The target is a helix-hairpin-helix domain-containing protein from Gammaproteobacteria.

Target sequence: MAAKTQVDINKADAATLALALDGVGMAKAQDIVAHREKIGEFKSLEDLEQVRGIGPATIARNRDKILILPKE

Starting nanobody, numbered sequentially: QVQLVESGGGVVQPGRSLRLSCAASGSLSSFEYIGWYRQAPGKQRELVASIRTSSGKTNYADSVKGRFTISRDNSKNTMYLQMNSLKPEDTAVYYCYALAPDSTNLLPGLFSTYWGQGTQVTVSS

This is the structural model for those sequences.
């Protein structure tokens, strides 16, 4: 089977997040970026629920697409 | 096509050690990140250890720091996970993985992910 495409939630810019994540448009993607820049990096998928408009269903739909990697 | 094959899993008593190997069919240096995930029954996969290939920098889950060591041998296209002081909580299927920049979209933070088949590690008394 071909490799699966995944996105690093702590590194990708808003355009890339909107491209990669189902149910996440540019506005939500910008909110994800703003959260990690102002509040701090995400450490778990559940941390994404702190972003407005992102709930358990959105996270579940995208669970296999999201990488949580340390910044650097 | 890149293939990853794990070996070295088994059943051991608490406090013992195991060394996992992951052989790649291609060059490990062509990936941006390489490492290990594990998944225990009924739990989500968790990152165990990783190497960023450009810098050699390693990262470990807090639960394994000081006990596990990730390494690589580029001449053999093989990475390793040395697991010391094993605990029952370490029981899981261990997967090696490699991340390459996505070949369709060359965007920061977007990866093509390759996974091995998994090797079972069971720590029980």

All structures and outcomes here are computed predictions, untested by experiment.

## Step 1: positions 55 and 109

The binder's replacements are S to D at position 55 and G to E at position 109. S55, in CDR2, has no lasting target contact, while G109, in CDR3, forms a backbone hydrogen bond with target D8.

The predicted effect is negative, so the starting design remains the incumbent. No reliable complex emerges. An acidic side chain beside target D8 could be repelled, though D55 may share the blame.

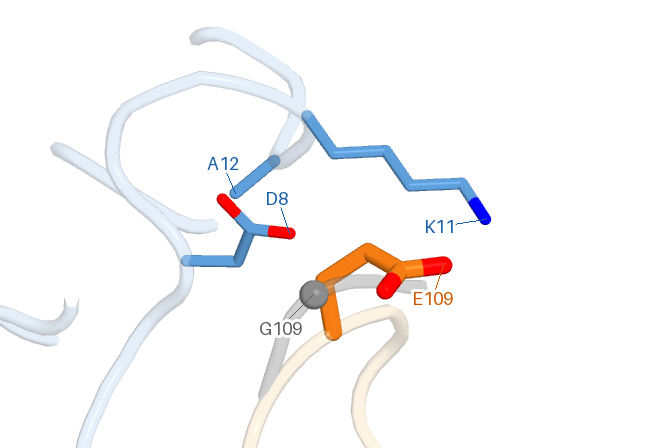
G to E at position 109 near target D8, K11 and A12, with the old side chain gray, the new orange and the target's residues blue. Here and below, any dashes link polar atoms that lie close in one sampled model; the text follows the consensus of the predictions, so the two can differ.

## Step 2: positions 33, 110 and 113

This step combines Y to F at position 33, L to Q at position 110 and T to L at position 113. Y33, in CDR1, rests against target L69, and L110 against target T5, V7 and T16. T113 hydrogen-bonds with target Q6 and the backbone of target K4.

Together they have a negative predicted effect, and the binder cannot be placed with confidence. One possible cause is that polar glutamine suits the patch around target V7 poorly.

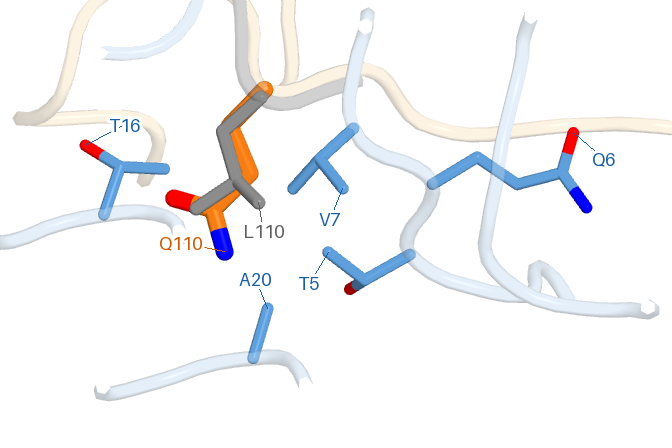
L to Q at position 110, with target T5, V7 and T16.

## Step 3: positions 33, 110 and 111

Here we have Y to F at position 33, L to M at position 110 and F to Y at position 111. Y33 touches target L69, and L110 covers target T5, V7 and T16. F111 lies against target L67 and pairs its backbone with target Q6.

The predicted effect is positive, making this the incumbent. F33 still meets target L69, and M110 retains target V7 and T16. Y111 keeps the old contacts and extends to target D8 and L69, while binder R52 gains a hydrogen bond to the backbone of target P70. Tyrosine plausibly suits this mixed polar and hydrophobic surface, but no replacement is isolated.

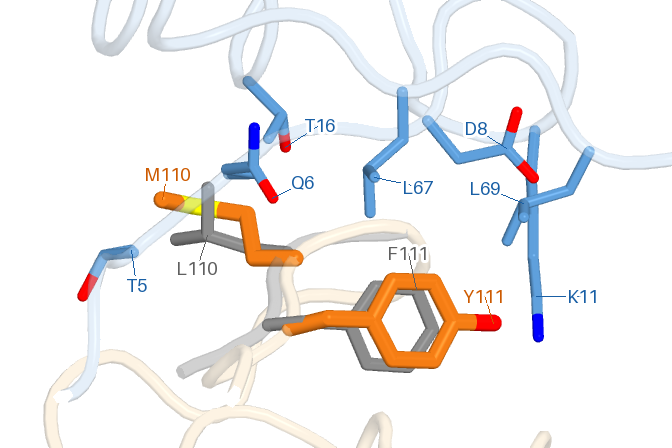
F to Y at position 111 and L to M at position 110, with target Q6, D8, T16, L67 and L69.

## Step 4: positions 33, 111 and 114

Next come F to W at position 33, Y to F at position 111 and Y to D at position 114. F33 contacts target L69, Y111 spans target Q6, D8, L67 and L69, and Y114 leans on target A3.

The combination is predicted to have a negative effect and yields no trustworthy complex. F111 is compatible with docking in the starting design, so suspicion falls more on bulky W33 or charged D114.

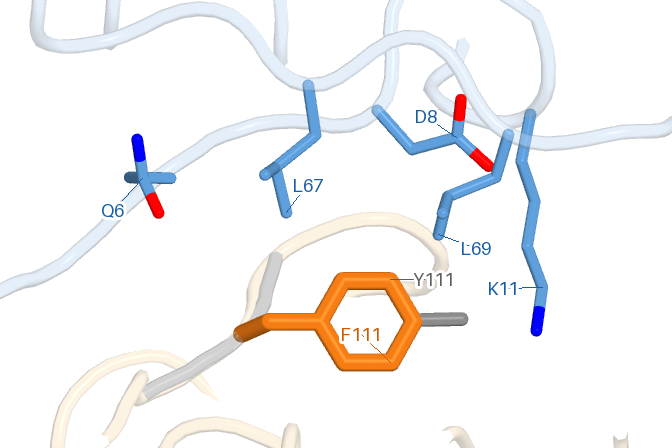
Y to F at position 111, with target Q6, D8, L67 and L69.

## Step 5: positions 52 and 110

The replacements are R to N at position 52 and M to L at position 110. R52 forms a salt bridge with target E72 and a hydrogen bond to the backbone of target P70. M110 sits against target V7 and T16.

The predicted effect is neutral, and the incumbent stays. N52 only grazes target E72, while L110 regains target T5. Either hydrophobic residue seems acceptable at 110, and the salt bridge looks dispensable, unless opposing effects cancel.

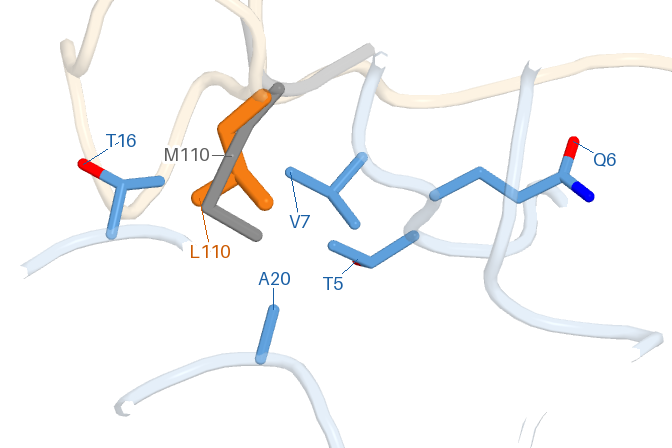
M to L at position 110, with target T5, V7 and T16.

## Step 6: positions 109 and 111

G to E at position 109 is paired with Y to L at position 111. G109 and Y111 make backbone hydrogen bonds with target D8 and Q6 respectively, and the tyrosine ring reaches target L67 and L69.

This has a strongly negative predicted effect, with no dependable binding arrangement. Losing the ring probably compounds the trouble of putting glutamate beside target D8.

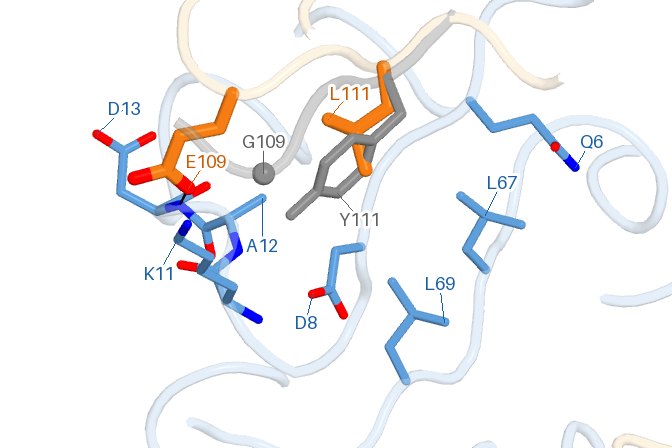
Y to L at position 111 and G to E at position 109, with target Q6, D8, L67 and L69.

## Step 7: positions 33, 102 and 114

This variant carries F to Y at position 33, D to S at position 102 and Y to V at position 114. F33 touches target L69, D102 hydrogen-bonds to target T5, and Y114 contacts target A3.

The predicted effect comes out negative. Y33 keeps target L69, but S102 only brushes target T5 and V114 has no persistent contact. Binder R52 also loses its bond to target P70. Valine may be too short to reach target A3, though that is only one candidate explanation.

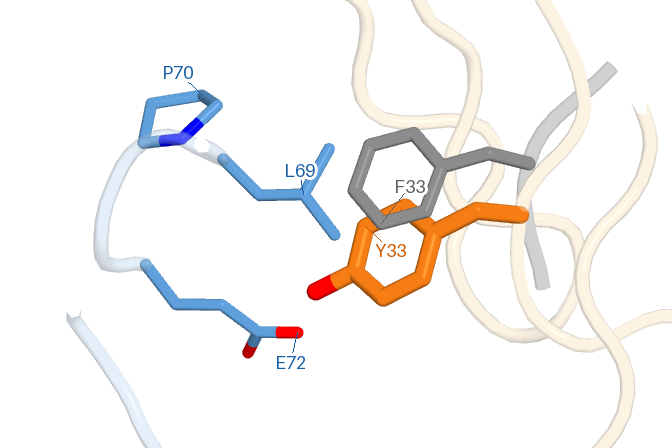
F to Y at position 33, with target L69, P70 and E72.

## Step 8: positions 52, 102 and 109

Now it is R to E at position 52, D to T at position 102 and G to Y at position 109. R52 engages target P70 and E72, D102 bonds to target T5, and G109 pairs with the backbone of target D8.

A negative effect is predicted, and the docking is uncertain. E52 could repel target E72, and tyrosine may not fit where glycine lies so close to the target.

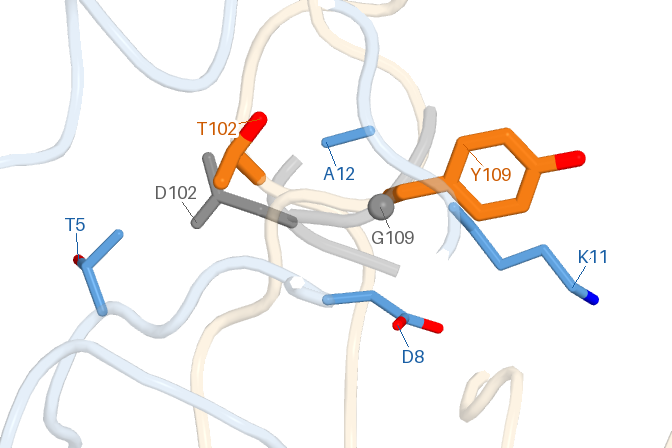
G to Y at position 109 and D to T at position 102, with target T5, D8 and K11.

## Step 9: positions 57, 102 and 112

The replacements are K to R at position 57, D to P at position 102 and S to T at position 112. K57 and S112 lightly touch target K71 and K4 respectively, and D102 hydrogen-bonds to target T5.

The predicted effect is strongly positive, and this becomes the incumbent. R57 skims target E72, T112 skims target A3 and K4, and P102 has no regular contact. In the binder's framework, R45 gains a salt bridge with target D64 and L47 meets target P70, while binder E32 loses its bridge to target K11.

These contacts hardly explain so large a gain. Proline might stiffen CDR3, and threonine might favor an extended backbone beside the target's strand.

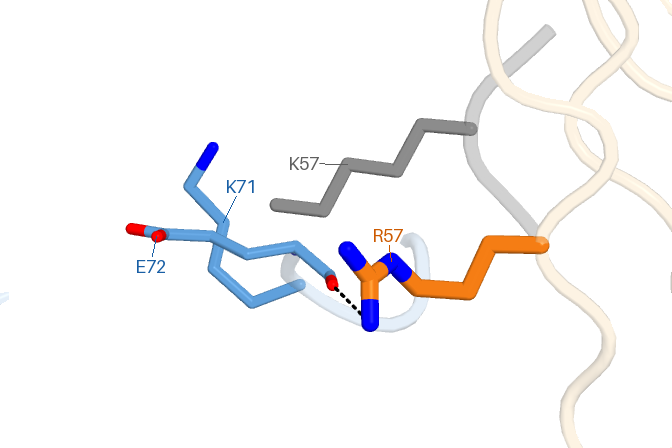
K to R at position 57, with target K71 and E72.

## Step 10: positions 104 and 113

T to W at position 104 comes with T to V at position 113. T104 makes no sustained contact, whereas T113 hydrogen-bonds with target K4 and Q6.

Their predicted effect is negative. W104 finds no partner. V113 keeps the backbone pairing with target K4 and lies against target Q6 and L67, but lacks threonine's hydroxyl bonds. The contacts do not settle whether that trade or the unpartnered tryptophan is responsible.

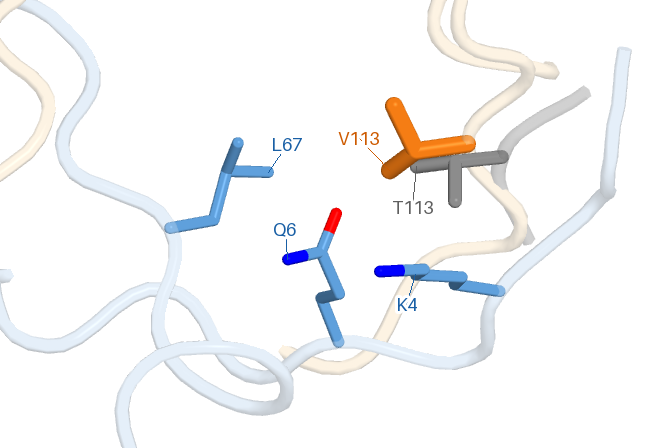
T to V at position 113, with target K4, Q6 and L67.

## Step 11: positions 97 and 109

Here the pair is Y to A at position 97 and G to P at position 109. Y97 hydrogen-bonds to target Q6, and G109 to the backbone of target D8.

The outcome is a large negative predicted effect. A97 loses touch with the target. P109 preserves the backbone bond and adds contact with target K11 and A12, yet binder L107 and M110 both leave target T16. Proline may distort the loop, consistent with a preference for glycine here, although losing Y97 could matter too.

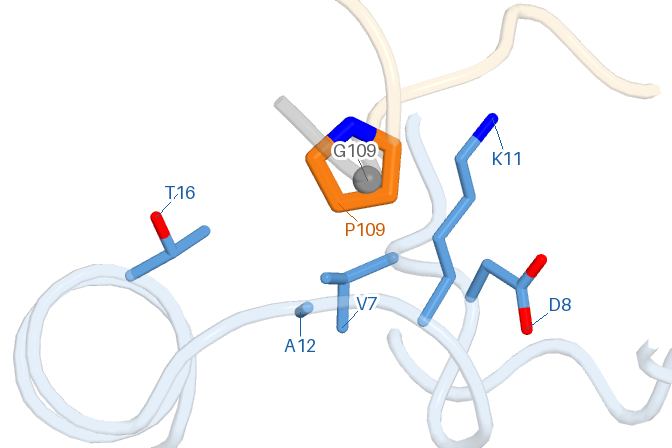
G to P at position 109, with target D8, K11, A12 and T16.

## Step 12: positions 104, 105 and 113

This step joins T to W at position 104, N to T at position 105 and T to V at position 113. Neither T104 nor N105 holds a target contact, while T113 bonds with target K4 and Q6.

The predicted effect is strongly negative. W104 now reaches target T5, T105 stays unengaged, and V113 behaves as in step 10. Binder L47 loses target P70, and binder W115 loses target K4. Only T105 distinguishes this sequence from step 10, so it seems unhelpful in this combination, perhaps through loop shape.

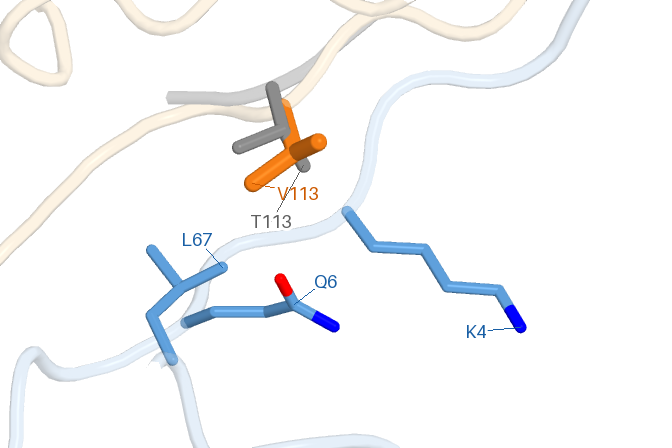
T to V at position 113, beside target K4, Q6 and L67.

## Step 13: positions 99 and 113

L to A at position 99 accompanies T to V at position 113. L99 rests against target L67, and T113 hydrogen-bonds with target K4 and Q6.

A positive effect is predicted, and the design takes over as incumbent. A99 retains only a glancing contact with target L67, which V113 now touches while keeping its backbone bond. Binder Y37 gains a hydrogen bond to the backbone of target I68, binder Q44 meets target L45, and binder E32 recovers its bridge to target K11.

Since V113 also appears in losing variants, its value seems to depend on context. Shrinking residue 99 may let the surfaces settle together around target L67.

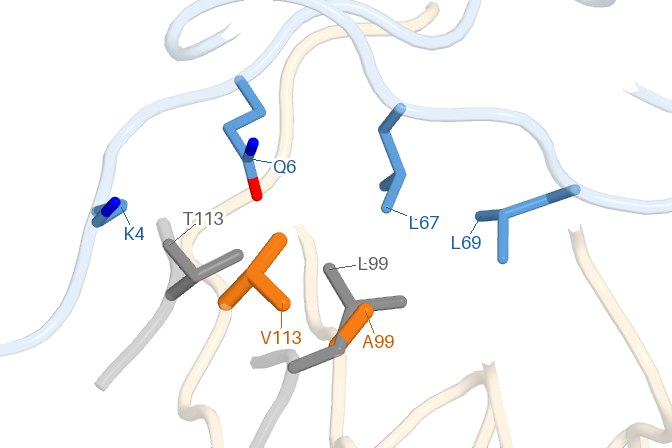
T to V at position 113 and L to A at position 99, with target K4, Q6, L67 and L69.

## Step 14: positions 104 and 106

The replacements are T to W at position 104 and L to S at position 106, both CDR3 sites without stable target contacts.

The predicted effect is negligible, so neither is kept. W104 touches target T5 and S106 remains free. Tryptophan here is apparently tolerable in this setting, but its extra contact brings no evident benefit.

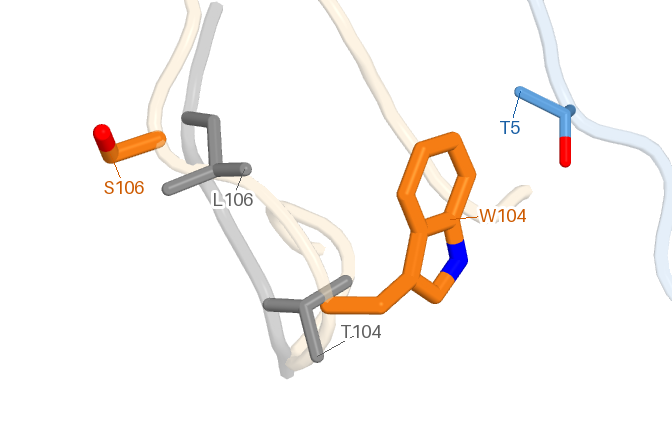
T to W at position 104 and L to S at position 106, with target T5.

## Step 15: positions 105 and 106

N to T at position 105 is combined with L to S at position 106. Neither old residue consistently touches the target.

The pair has a neutral predicted effect, leaving the incumbent in place. Neither new residue makes contact, which may explain the tolerance. The penalty associated with T105 in step 12 therefore looks context-dependent.

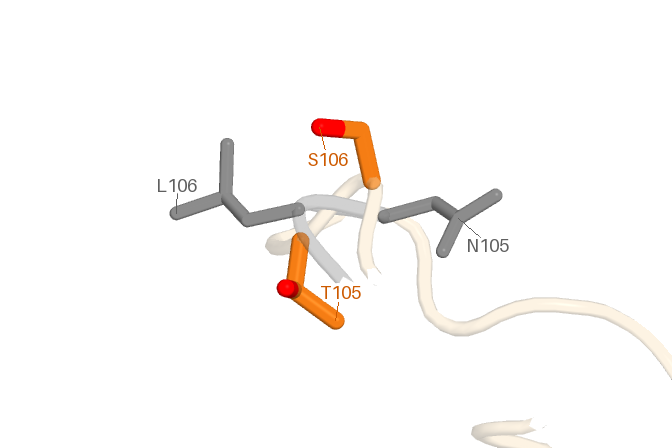
N to T at position 105 and L to S at position 106, with no target residue close enough to draw.

## Step 16: positions 33 and 108

This step makes F to L at position 33 and P to V at position 108. F33 lies against target L69 and P70, while P108 grazes target A12, D13 and T16.

The predicted effect is negative. L33 keeps target L69 but loses P70, and V108 meets target K11. Binder V113 also loses target L67. Leucine probably covers less surface than the ring, and removing proline may loosen the loop.

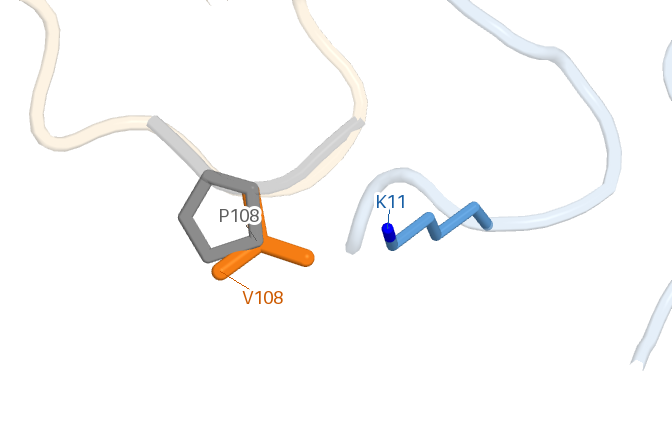
P to V at position 108, with target K11.

## The overall design

The best design comes from step 13 and carries the replacements from steps 3, 9 and 13. Its interface is modelled with confidence, and the predicted effect relative to the start is strongly positive.

Final sequence: QVQLVESGGGVVQPGRSLRLSCAASGSLSSFEFIGWYRQAPGKQRELVASIRTSSGRTNYADSVKGRFTISRDNSKNTMYLQMNSLKPEDTAVYYCYAAAPPSTNLLPGMYTVYWGQGTQVTVSS

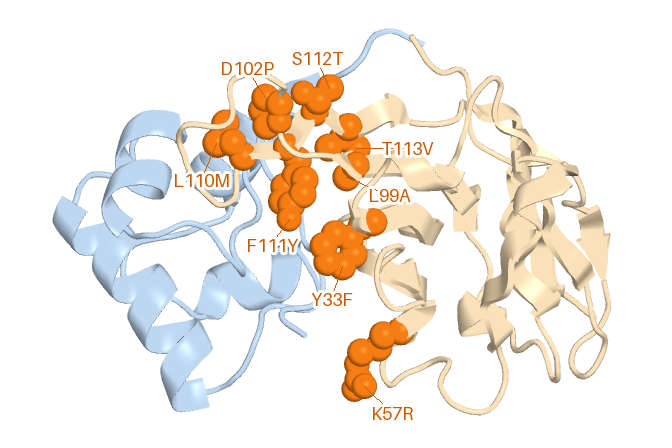
The final complex, with the target pale blue, the binder pale orange and side chains that differ from the start as orange spheres.

The predictions favor a CDR3 that runs along the target's strand, with binder positions 109, 111 and 113 making backbone hydrogen bonds to target D8, Q6 and K4. In the binder, they favor glycine at 109, methionine or leucine at 110 against target V7 and T16, and an aromatic residue at 111, where tyrosine also hydrogen-bonds to target K11.

Target L67, L69 and P70 offer a hydrophobic surface, served by binder F33, Y97, Y111 and W115, and by V113 when paired with a small residue at 99. Around the edge, binder E32, R57 and D62 form salt bridges with target K11, E72 and K43. Binder P102 and T112 are worth retaining with R57, since their contributions are never separated.

The predictions argue against substituting binder G109, putting a polar side chain at 110, or removing the aromatic rings at 33, 97, 111 and 114, though all this evidence comes from combined replacements. Changes at binder positions 104 to 106 offer no predicted gain.